Researcher: The target is a 4Fe-4S binding protein from a Theionarchaea archaeon, with this sequence: MWHNIPRERIPWFPTVDEEKCTGCRTCFEFCPHSVYEMKGDAVHVSHPYQCVVGCSNCQALCPQGAISFPDIREVRTLIAGLRKDEPPEEDTPRR

The starting binder is a nanobody, numbered sequentially along its chain: DVQLQASGGGSVQAGGSLRLSCVASQNISKFPGMGWYRQVPGSQRERVALIDSYGPYYAGSVEGRFTISRDNAKNSIYLQMNNLKPEDSAVYYCRAFSPSSYWGQGTQVTVSS

A model of the two together, with the target as the first chain:
């Protein structure tokens, strides 16, 4: 759960472009949340929901520019919509 | 380029404390993260502690005993090591993360029983 929202409903995690990635291991060595695993010489996003919502530090340190994240503003809008699915307690007509 | 200078190692008895320092030659606020790694002979370097904009992180074996901190004004990170155990004996290295990745020279920590 992330602030009472199931973490799996929040699409914040890295995507690795396999055509750009050289297998340098830097993202795997950096991330303290075990988002990545090395499978042979290739990095995989094995645990995407371990990624801290809003963190993109691994993108900044990839020498090949192979890591991307969704637009944080779009994810924040999605999160706000998920919170509005809670039923309201009161009815407040404006008239 | 970035140069990292690690210091503060030494010999202590079990239960003792040491404080490691790592001074960078550039503004450390530009790095996505910095950390401390350690190595015993015959093993790979292992992450001990990391600090980034979301906070500090620790290996399970040192959590509650070690504290990483950052002082941007002094371009430094520190590792306060309390309640040291013989298993903590290693060469400790600081690391700054960037696409080029930078390592300091090691500083030896030796904990005797």
């Amino acid at each position: 759960m992330w602030h009472n929202i199931p973490r799996e409903r929040i699409p914040w995690f890295p995507t690795v472009d396999e055509e750009k990635c050289t297998g340098c291991r830097t993202c795997f060595e950096f991330c303290p949340h075990s988002v990545y695993e090395m499978k042979g010489d290739a990095v995989h996003v094995s645990h995407p929901y371990q990624c801290v919502v809003g963190c993109s530090n691994c993108q900044a340190l990839c020498p090949q520019g192979a890591i991307s994240f969704p637009d944080i503003r779009e994810v924040r809008t999605l999160i706000a919509g998920l919170r509005k699915d809670e039923p309201p307690e009161e009815d407040t007509p404006r008239r | 380029d970035v140069q990292l200078q690690a210091s503060g190692g030494g010999s202590v008895q079990a239960g003792g404390s040491l404080r490691l320092s790592c001074v960078a030659s550039q503004n450390i606020s530009k790095f996505p993260g910095m950390g401390w790694y350690r190595q015993v002979p015959g093993s790979q370097r292992e992450r001990v502690a990391l600090i980034d904009s979301y906070g500090p992180y620790y290996a399970g074996s040192v959590e509650g005993r070690f504290t990483i901190s950052r002082d941007n004004a002094k371009n430094s990170i520190y590792l306060q090591m309390n309640n040291l155990k013989p298993e903590d004996s290693a060469v400790y290295y600081c690391r700054a993360f960037s696409p080029s990745s930078y390592w300091g020279q090691g500083t030896q920590v030796t904990v005797s029983s």

How does it sit?

Modeller: All the structures here are computed, and each effect on binding is a prediction's verdict rather than a measurement. The binder covers two short target helices and nearby loops. In CDR3, Arg95 forms a salt bridge with target Glu29, Phe97 lies against target Glu29, Phe30 and Leu61, and Pro99 meets target Leu61 and Pro63. CDR2 spans target Phe30, Pro32, His33 and the stretch from Val52 to Asn57. The binder's own Pro32, in CDR1, touches target Asn57 and Leu61, while framework Tyr37 and Arg47 hydrogen-bond to the backbone of target Glu29.

Researcher: Take this as the template, the best design so far. Is p.Tyr57Leu, in CDR2, expected to keep, gain or lose binding?

Modeller: It is likely to lose a great deal. Tyr57 rests against target Pro32 and His33, and with leucine no reliable complex emerges. Aromatic rings stack well on proline and histidine, so a shorter, branched side chain is probably a poor substitute.

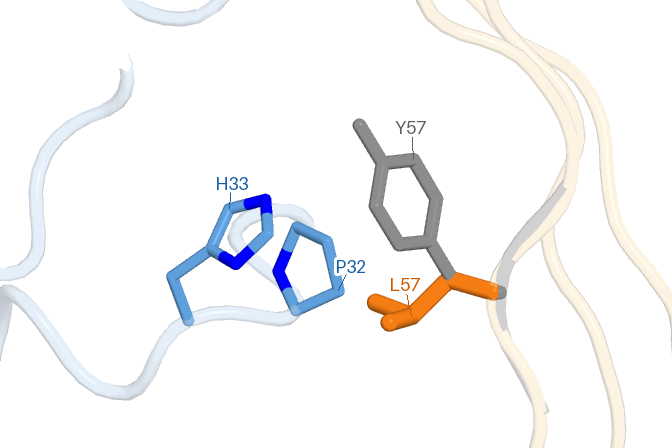
The p.Tyr57Leu variant overlaid on the template's pose near target Pro32 and His33, with the old side chain gray, the new one orange and target residues blue. Only one of the repeated predictions is pictured each time, with dashes for its possible hydrogen bonds; the text goes by what most predictions agree on, which may be fewer bonds.

Researcher: Assume p.Tyr54Asn, also in CDR2, is introduced. Is binding predicted to drop?

Modeller: No, it is predicted to rise, and this becomes the template. Tyr54 lies against target Val52 and Cys55 and hydrogen-bonds to the backbone of target Gly54 and Cys55. Asparagine only grazes that patch, but other binder residues engage: Ser53 bonds to target Asn57, Arg47 bonds to the backbone of target Phe30, and Asp52 touches Phe30. Removing the ring may let the loop settle better.

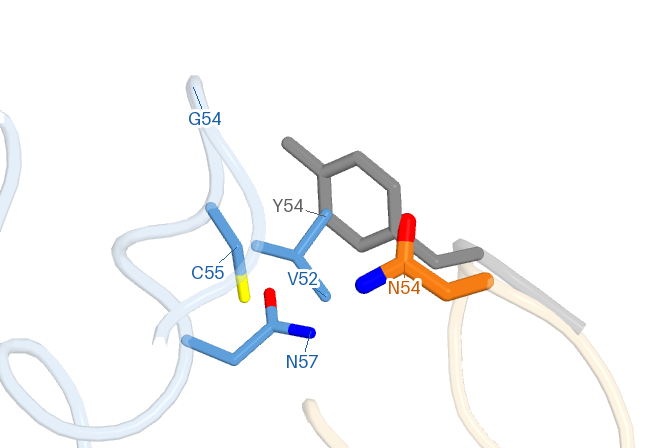
The p.Tyr54Asn edit beside target Val52, Gly54, Cys55 and Asn57.

Researcher: Predict the outcome of p.Asp52Gln, in the same loop, on complex formation.

Modeller: It is predicted to be disfavoured. Asp52 hydrogen-bonds to target Asn57. The longer glutamine bonds instead to the backbone of target Phe30 and reaches target Pro32. Binder Ser53 also loses Asn57, and Leu50 loses Phe30. The new bond apparently cannot replace the paired hold on Asn57.

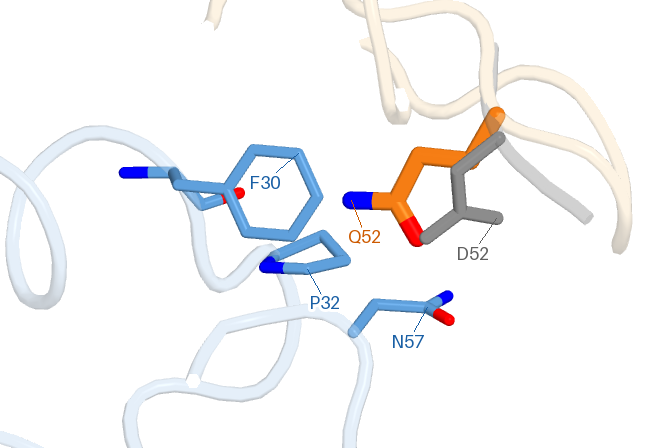
The p.Asp52Gln edit with target Phe30, Pro32 and Asn57.

Researcher: Does a variant with p.Pro32Ser in CDR1 and p.Tyr57Arg in CDR2 retain less affinity than the template?

Modeller: Yes, far less is predicted, and its placement is uncertain. In the template, binder Pro32 touches target Leu61, and Tyr57 both packs against and hydrogen-bonds to target His33. Serine offers little nonpolar surface, and arginine swaps a ring for a flexible, charged chain. Either could be responsible.

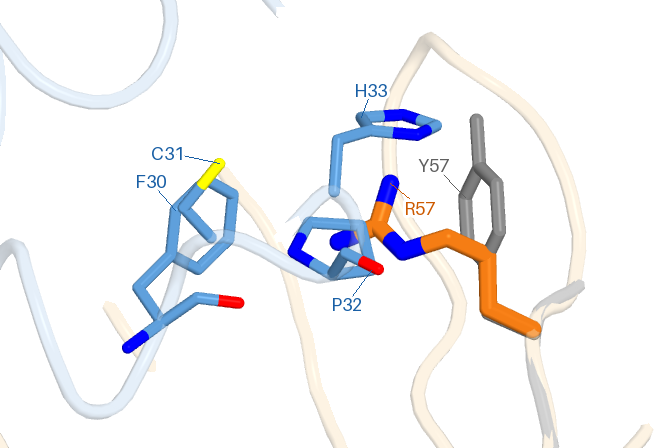
The p.Tyr57Arg edit overlaid on the template's pose near target Phe30, Cys31, Pro32 and His33.

Researcher: How should p.Arg95Asn, in CDR3, rank against the template?

Modeller: Far below it in predicted binding, with no dependable docking. Arg95 makes the interface's only salt bridge, to target Glu29. Asparagine is neutral and much shorter, so it presumably cannot stand in as that acid's partner.

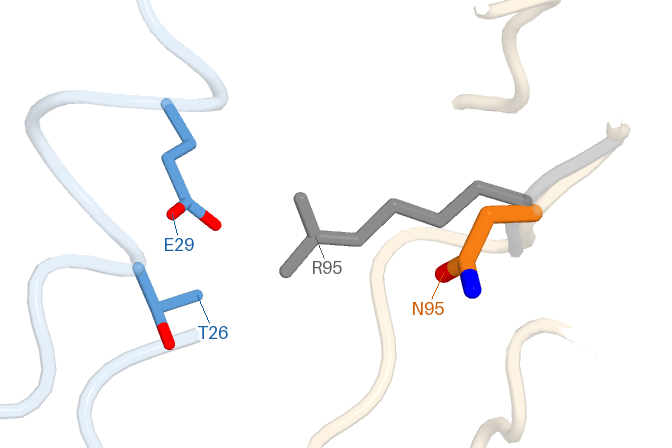
The p.Arg95Asn variant overlaid on the template's pose near target Thr26 and Glu29.

Researcher: Does the CDR2 pair p.Asp52Phe and p.Tyr57Glu outperform the template?

Modeller: No, it is predicted to underperform badly, and no convincing complex forms. Phenylalanine cannot reproduce Asp52's hydrogen bond to target Asn57, and glutamate offers no ring to target Pro32 and His33. This trial cannot separate those two losses.

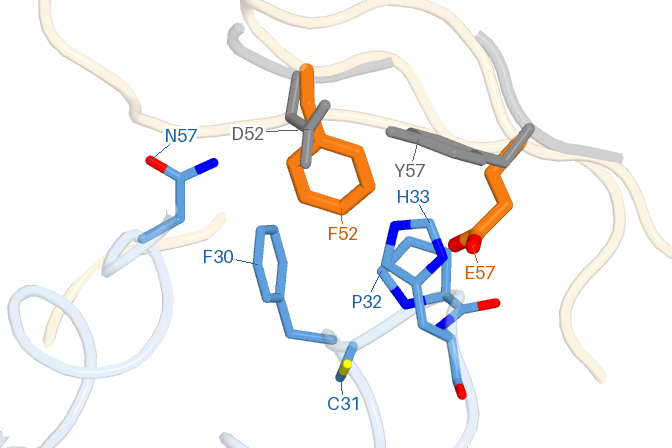
The p.Asp52Phe and p.Tyr57Glu edits overlaid on the template's pose near target Phe30, Cys31, Pro32, His33 and Asn57.

Researcher: Would p.Arg95Tyr be expected to keep, gain or lose binding?

Modeller: It is likely to lose heavily, again without a settled placement. Tyrosine is longer than asparagine and can donate a hydrogen bond, but it too is uncharged. Together, the two trials suggest that target Glu29 needs a positive partner.

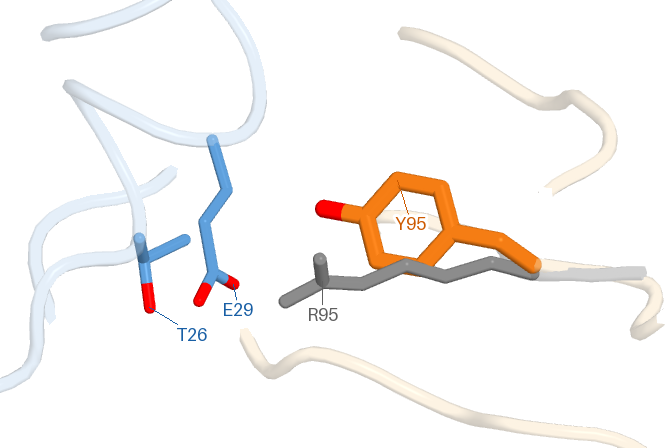
The p.Arg95Tyr variant overlaid on the template's pose near target Thr26 and Glu29.

Researcher: Suppose p.Pro32Tyr in CDR1 comes with p.Leu50Phe in CDR2. Is binding predicted to drop?

Modeller: No, it is predicted to stay about level, so the template stands. Where proline touches just target Leu61, tyrosine also reaches target Phe30, Asn57 and Ala60. Phe50 covers target Phe30 and Pro32, as leucine does. However, binder Asp52 and Ser53 both lose their bonds to Asn57, so added packing may be offset by lost polar contacts.

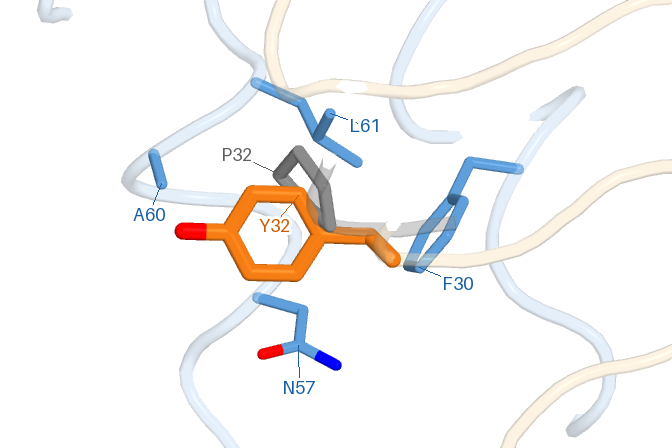
The p.Pro32Tyr edit with target Phe30, Asn57, Ala60 and Leu61.

Researcher: What does p.Leu50Val do to complex formation?

Modeller: The complex is predicted to be disfavoured. Valine keeps leucine's contact with target Phe30 but no longer reaches target Pro32, and binder Arg47 loses its bond to the Phe30 backbone. A smaller side chain seems to underfill this nonpolar spot.

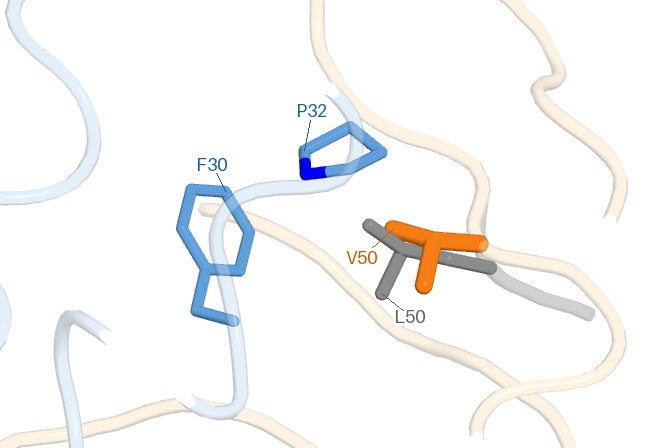
The p.Leu50Val edit beside target Phe30 and Pro32.

Researcher: Do p.Ser53Asp in CDR2 and p.Pro99Ser in CDR3 leave less affinity than the template has?

Modeller: Yes, less is predicted. Ser53's bond to target Asn57 disappears, and aspartate finds no lasting partner. Pro99 sits against target Leu61 and Pro63, whereas the small, polar serine only skims them and Ala60. Binder Arg47 also loses its bond to target Phe30. Both edits give something up, so neither can be singled out.

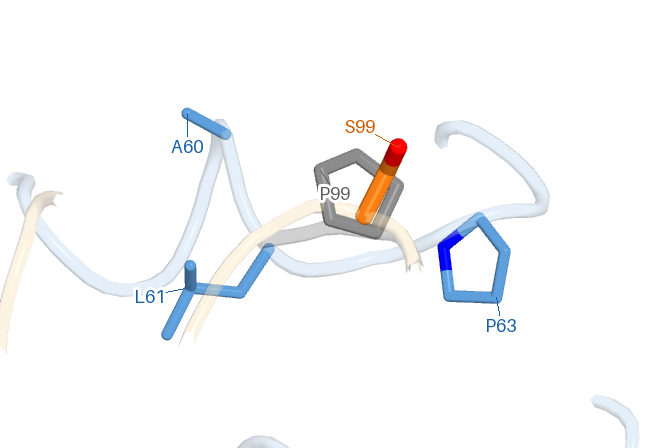
The p.Pro99Ser edit near target Ala60, Leu61 and Pro63.

Researcher: Where does p.Tyr57Pro in CDR2, combined with p.Phe97Asn in CDR3, rank?

Modeller: Far below the template in predicted binding, with no trustworthy arrangement. Two rings go at once: Tyr57 from target Pro32 and His33, and Phe97 from target Glu29, Phe30 and Leu61. Proline also constrains the backbone, and asparagine is ill suited to nonpolar packing. Each is a plausible cause.

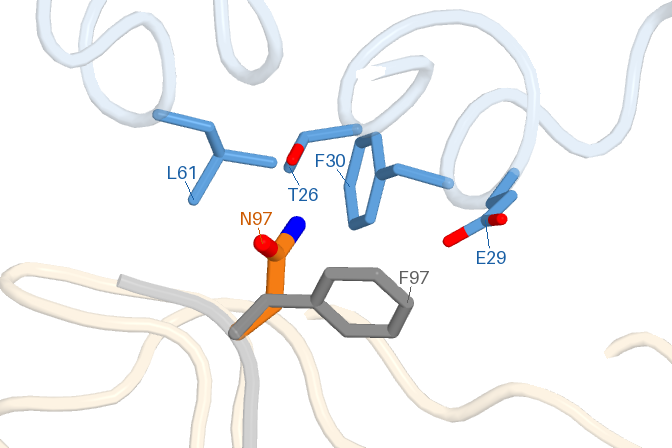
The p.Phe97Asn edit overlaid on the template's pose near target Thr26, Glu29, Phe30 and Leu61.

Researcher: Does p.Ser53His, in CDR2, outperform the template at binding?

Modeller: No, it is predicted to fall far short, and its position on the target is unresolved. Serine's compact hydroxyl bonds to target Asn57. Histidine can hydrogen-bond too, but its ring may not fit the same geometry. Aspartate also misses that bond, so polarity alone seems insufficient.

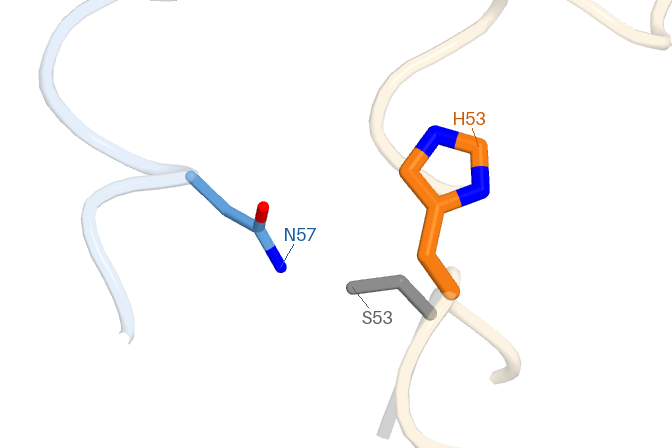
The p.Ser53His edit near target Asn57.

Researcher: Is p.Leu50Phe on its own expected to keep, gain or lose binding?

Modeller: It is likely to gain, and it joins the template. Phenylalanine meets the same target Phe30 and Pro32 as leucine, probably filling the space more fully, which fits valine's poorer showing. Binder Pro32 now reaches target Phe30, and Phe97 reaches target Thr26. The gain comes despite binder Tyr37 losing its bond to target Glu29, and Arg47 and Asp52 losing some packing. It also suggests that p.Pro32Tyr cancels this benefit in the earlier pair.

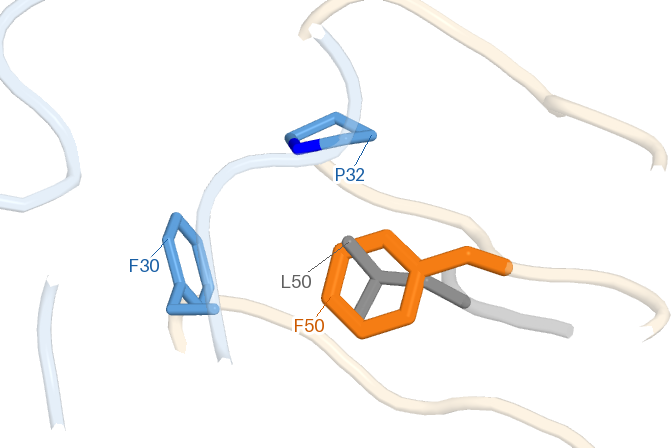
The p.Leu50Phe edit beside target Phe30 and Pro32.

Researcher: Assume p.Ser29Tyr in CDR1 and p.Pro99Val in CDR3 are added. Is binding predicted to drop?

Modeller: No, it is predicted to rise, and both carry forward. Binder position 29 makes no consistent target contact as serine or tyrosine. Pro99 touches only target Leu61 in this template, while valine covers both Leu61 and Pro63, and binder Phe97 shifts from target Thr26 to Glu29. Valine's nonpolar branches suit that patch, but neither edit appears alone, so the credit stays unassigned.

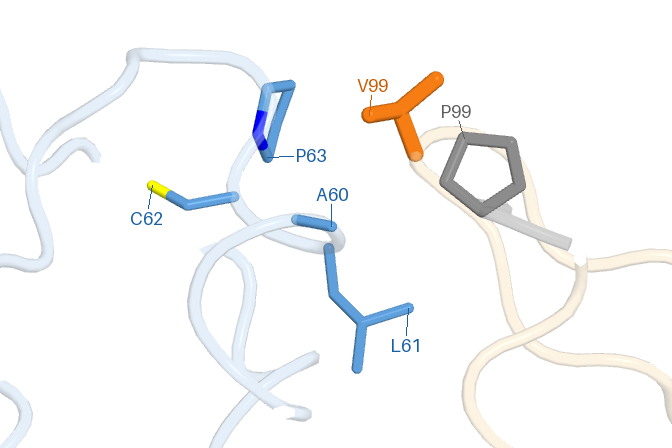
The p.Pro99Val edit with target Ala60, Leu61, Cys62 and Pro63.

Researcher: What is the outcome of p.Asn54Ile, in CDR2, for complex formation?

Modeller: It is predicted to be disfavoured. Isoleucine presses against target Val52 and Cys55, which asparagine merely brushes, so the contacts do not explain the decline. Tyrosine also packs there and ranks below asparagine, suggesting that this position prefers something small and polar.

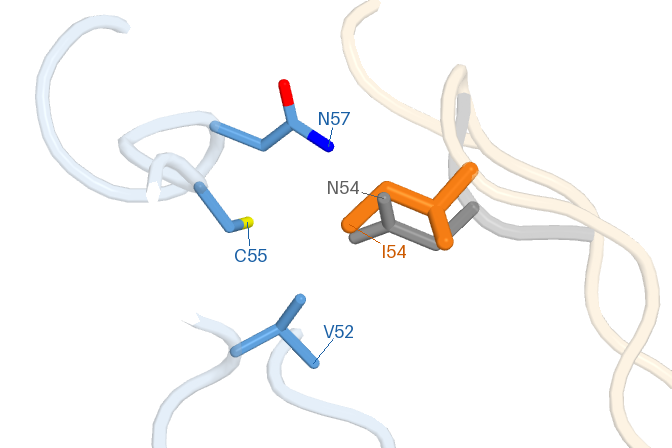
The p.Asn54Ile edit beside target Val52, Cys55 and Asn57.

Researcher: Does p.Phe97Tyr, in CDR3, retain less affinity than the template?

Modeller: Yes, it is predicted to retain less. Phenylalanine lies against target Glu29 and Phe30. Tyrosine keeps Phe30 but trades Glu29 for target Leu61, and binder Asn54 moves onto target Val52. The added hydroxyl gains no hydrogen bond to the target and may nudge the ring out of its preferred position.

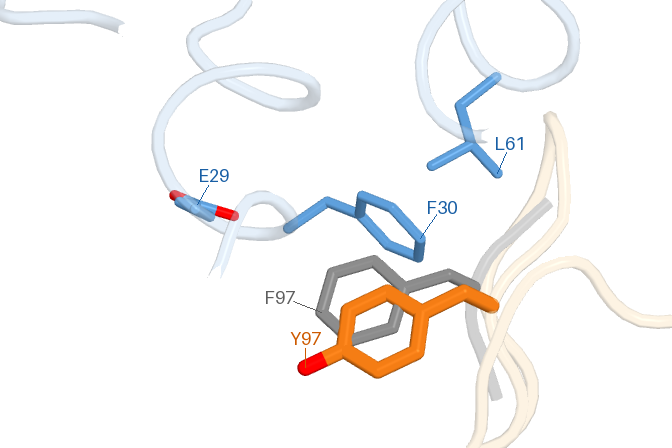
The p.Phe97Tyr edit with target Glu29, Phe30 and Leu61.

Researcher: Which design is best overall?

Modeller: The one carrying p.Tyr54Asn, p.Leu50Phe, p.Ser29Tyr and p.Pro99Val. Its predicted binding is far better than the starting design's, and its interface is modelled with confidence.

Its sequence is: DVQLQASGGGSVQAGGSLRLSCVASQNIYKFPGMGWYRQVPGSQRERVAFIDSNGPYYAGSVEGRFTISRDNAKNSIYLQMNNLKPEDSAVYYCRAFSVSSYWGQGTQVTVSS

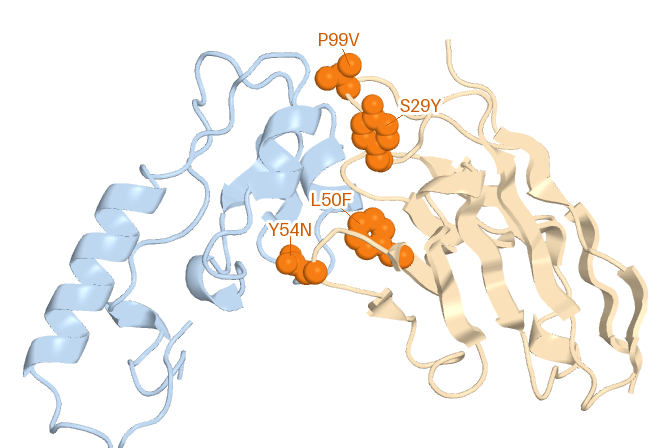
The final complex, with the target pale blue, the binder pale orange and side chains that differ from the start shown as orange spheres.

Researcher: What does this target want from a binder?

Modeller: The predictions favour a nonpolar core with well-placed polar anchors. Around target Phe30, Pro32 and His33, that means aromatic binder residues: Phe50, Tyr57 and Phe97. Target Glu29 calls for the positive charge of Arg95, with Arg47 bonding to the backbone of target Glu29 and Phe30. Target Asn57 is best served by the short hydrogen-bonding pair Asp52 and Ser53. Binder Pro32 and Val99 supply compact nonpolar cover for target Leu61, with Val99 extending to Pro63, though the evidence for both comes from paired edits.

The predictions argue against removing the charge at binder position 95 or the ring at 57, shrinking 50, enlarging 52 or 53, and adding a hydroxyl at 97. At 54, they favour a small polar residue over a bulky or hydrophobic one, even though it touches the target less.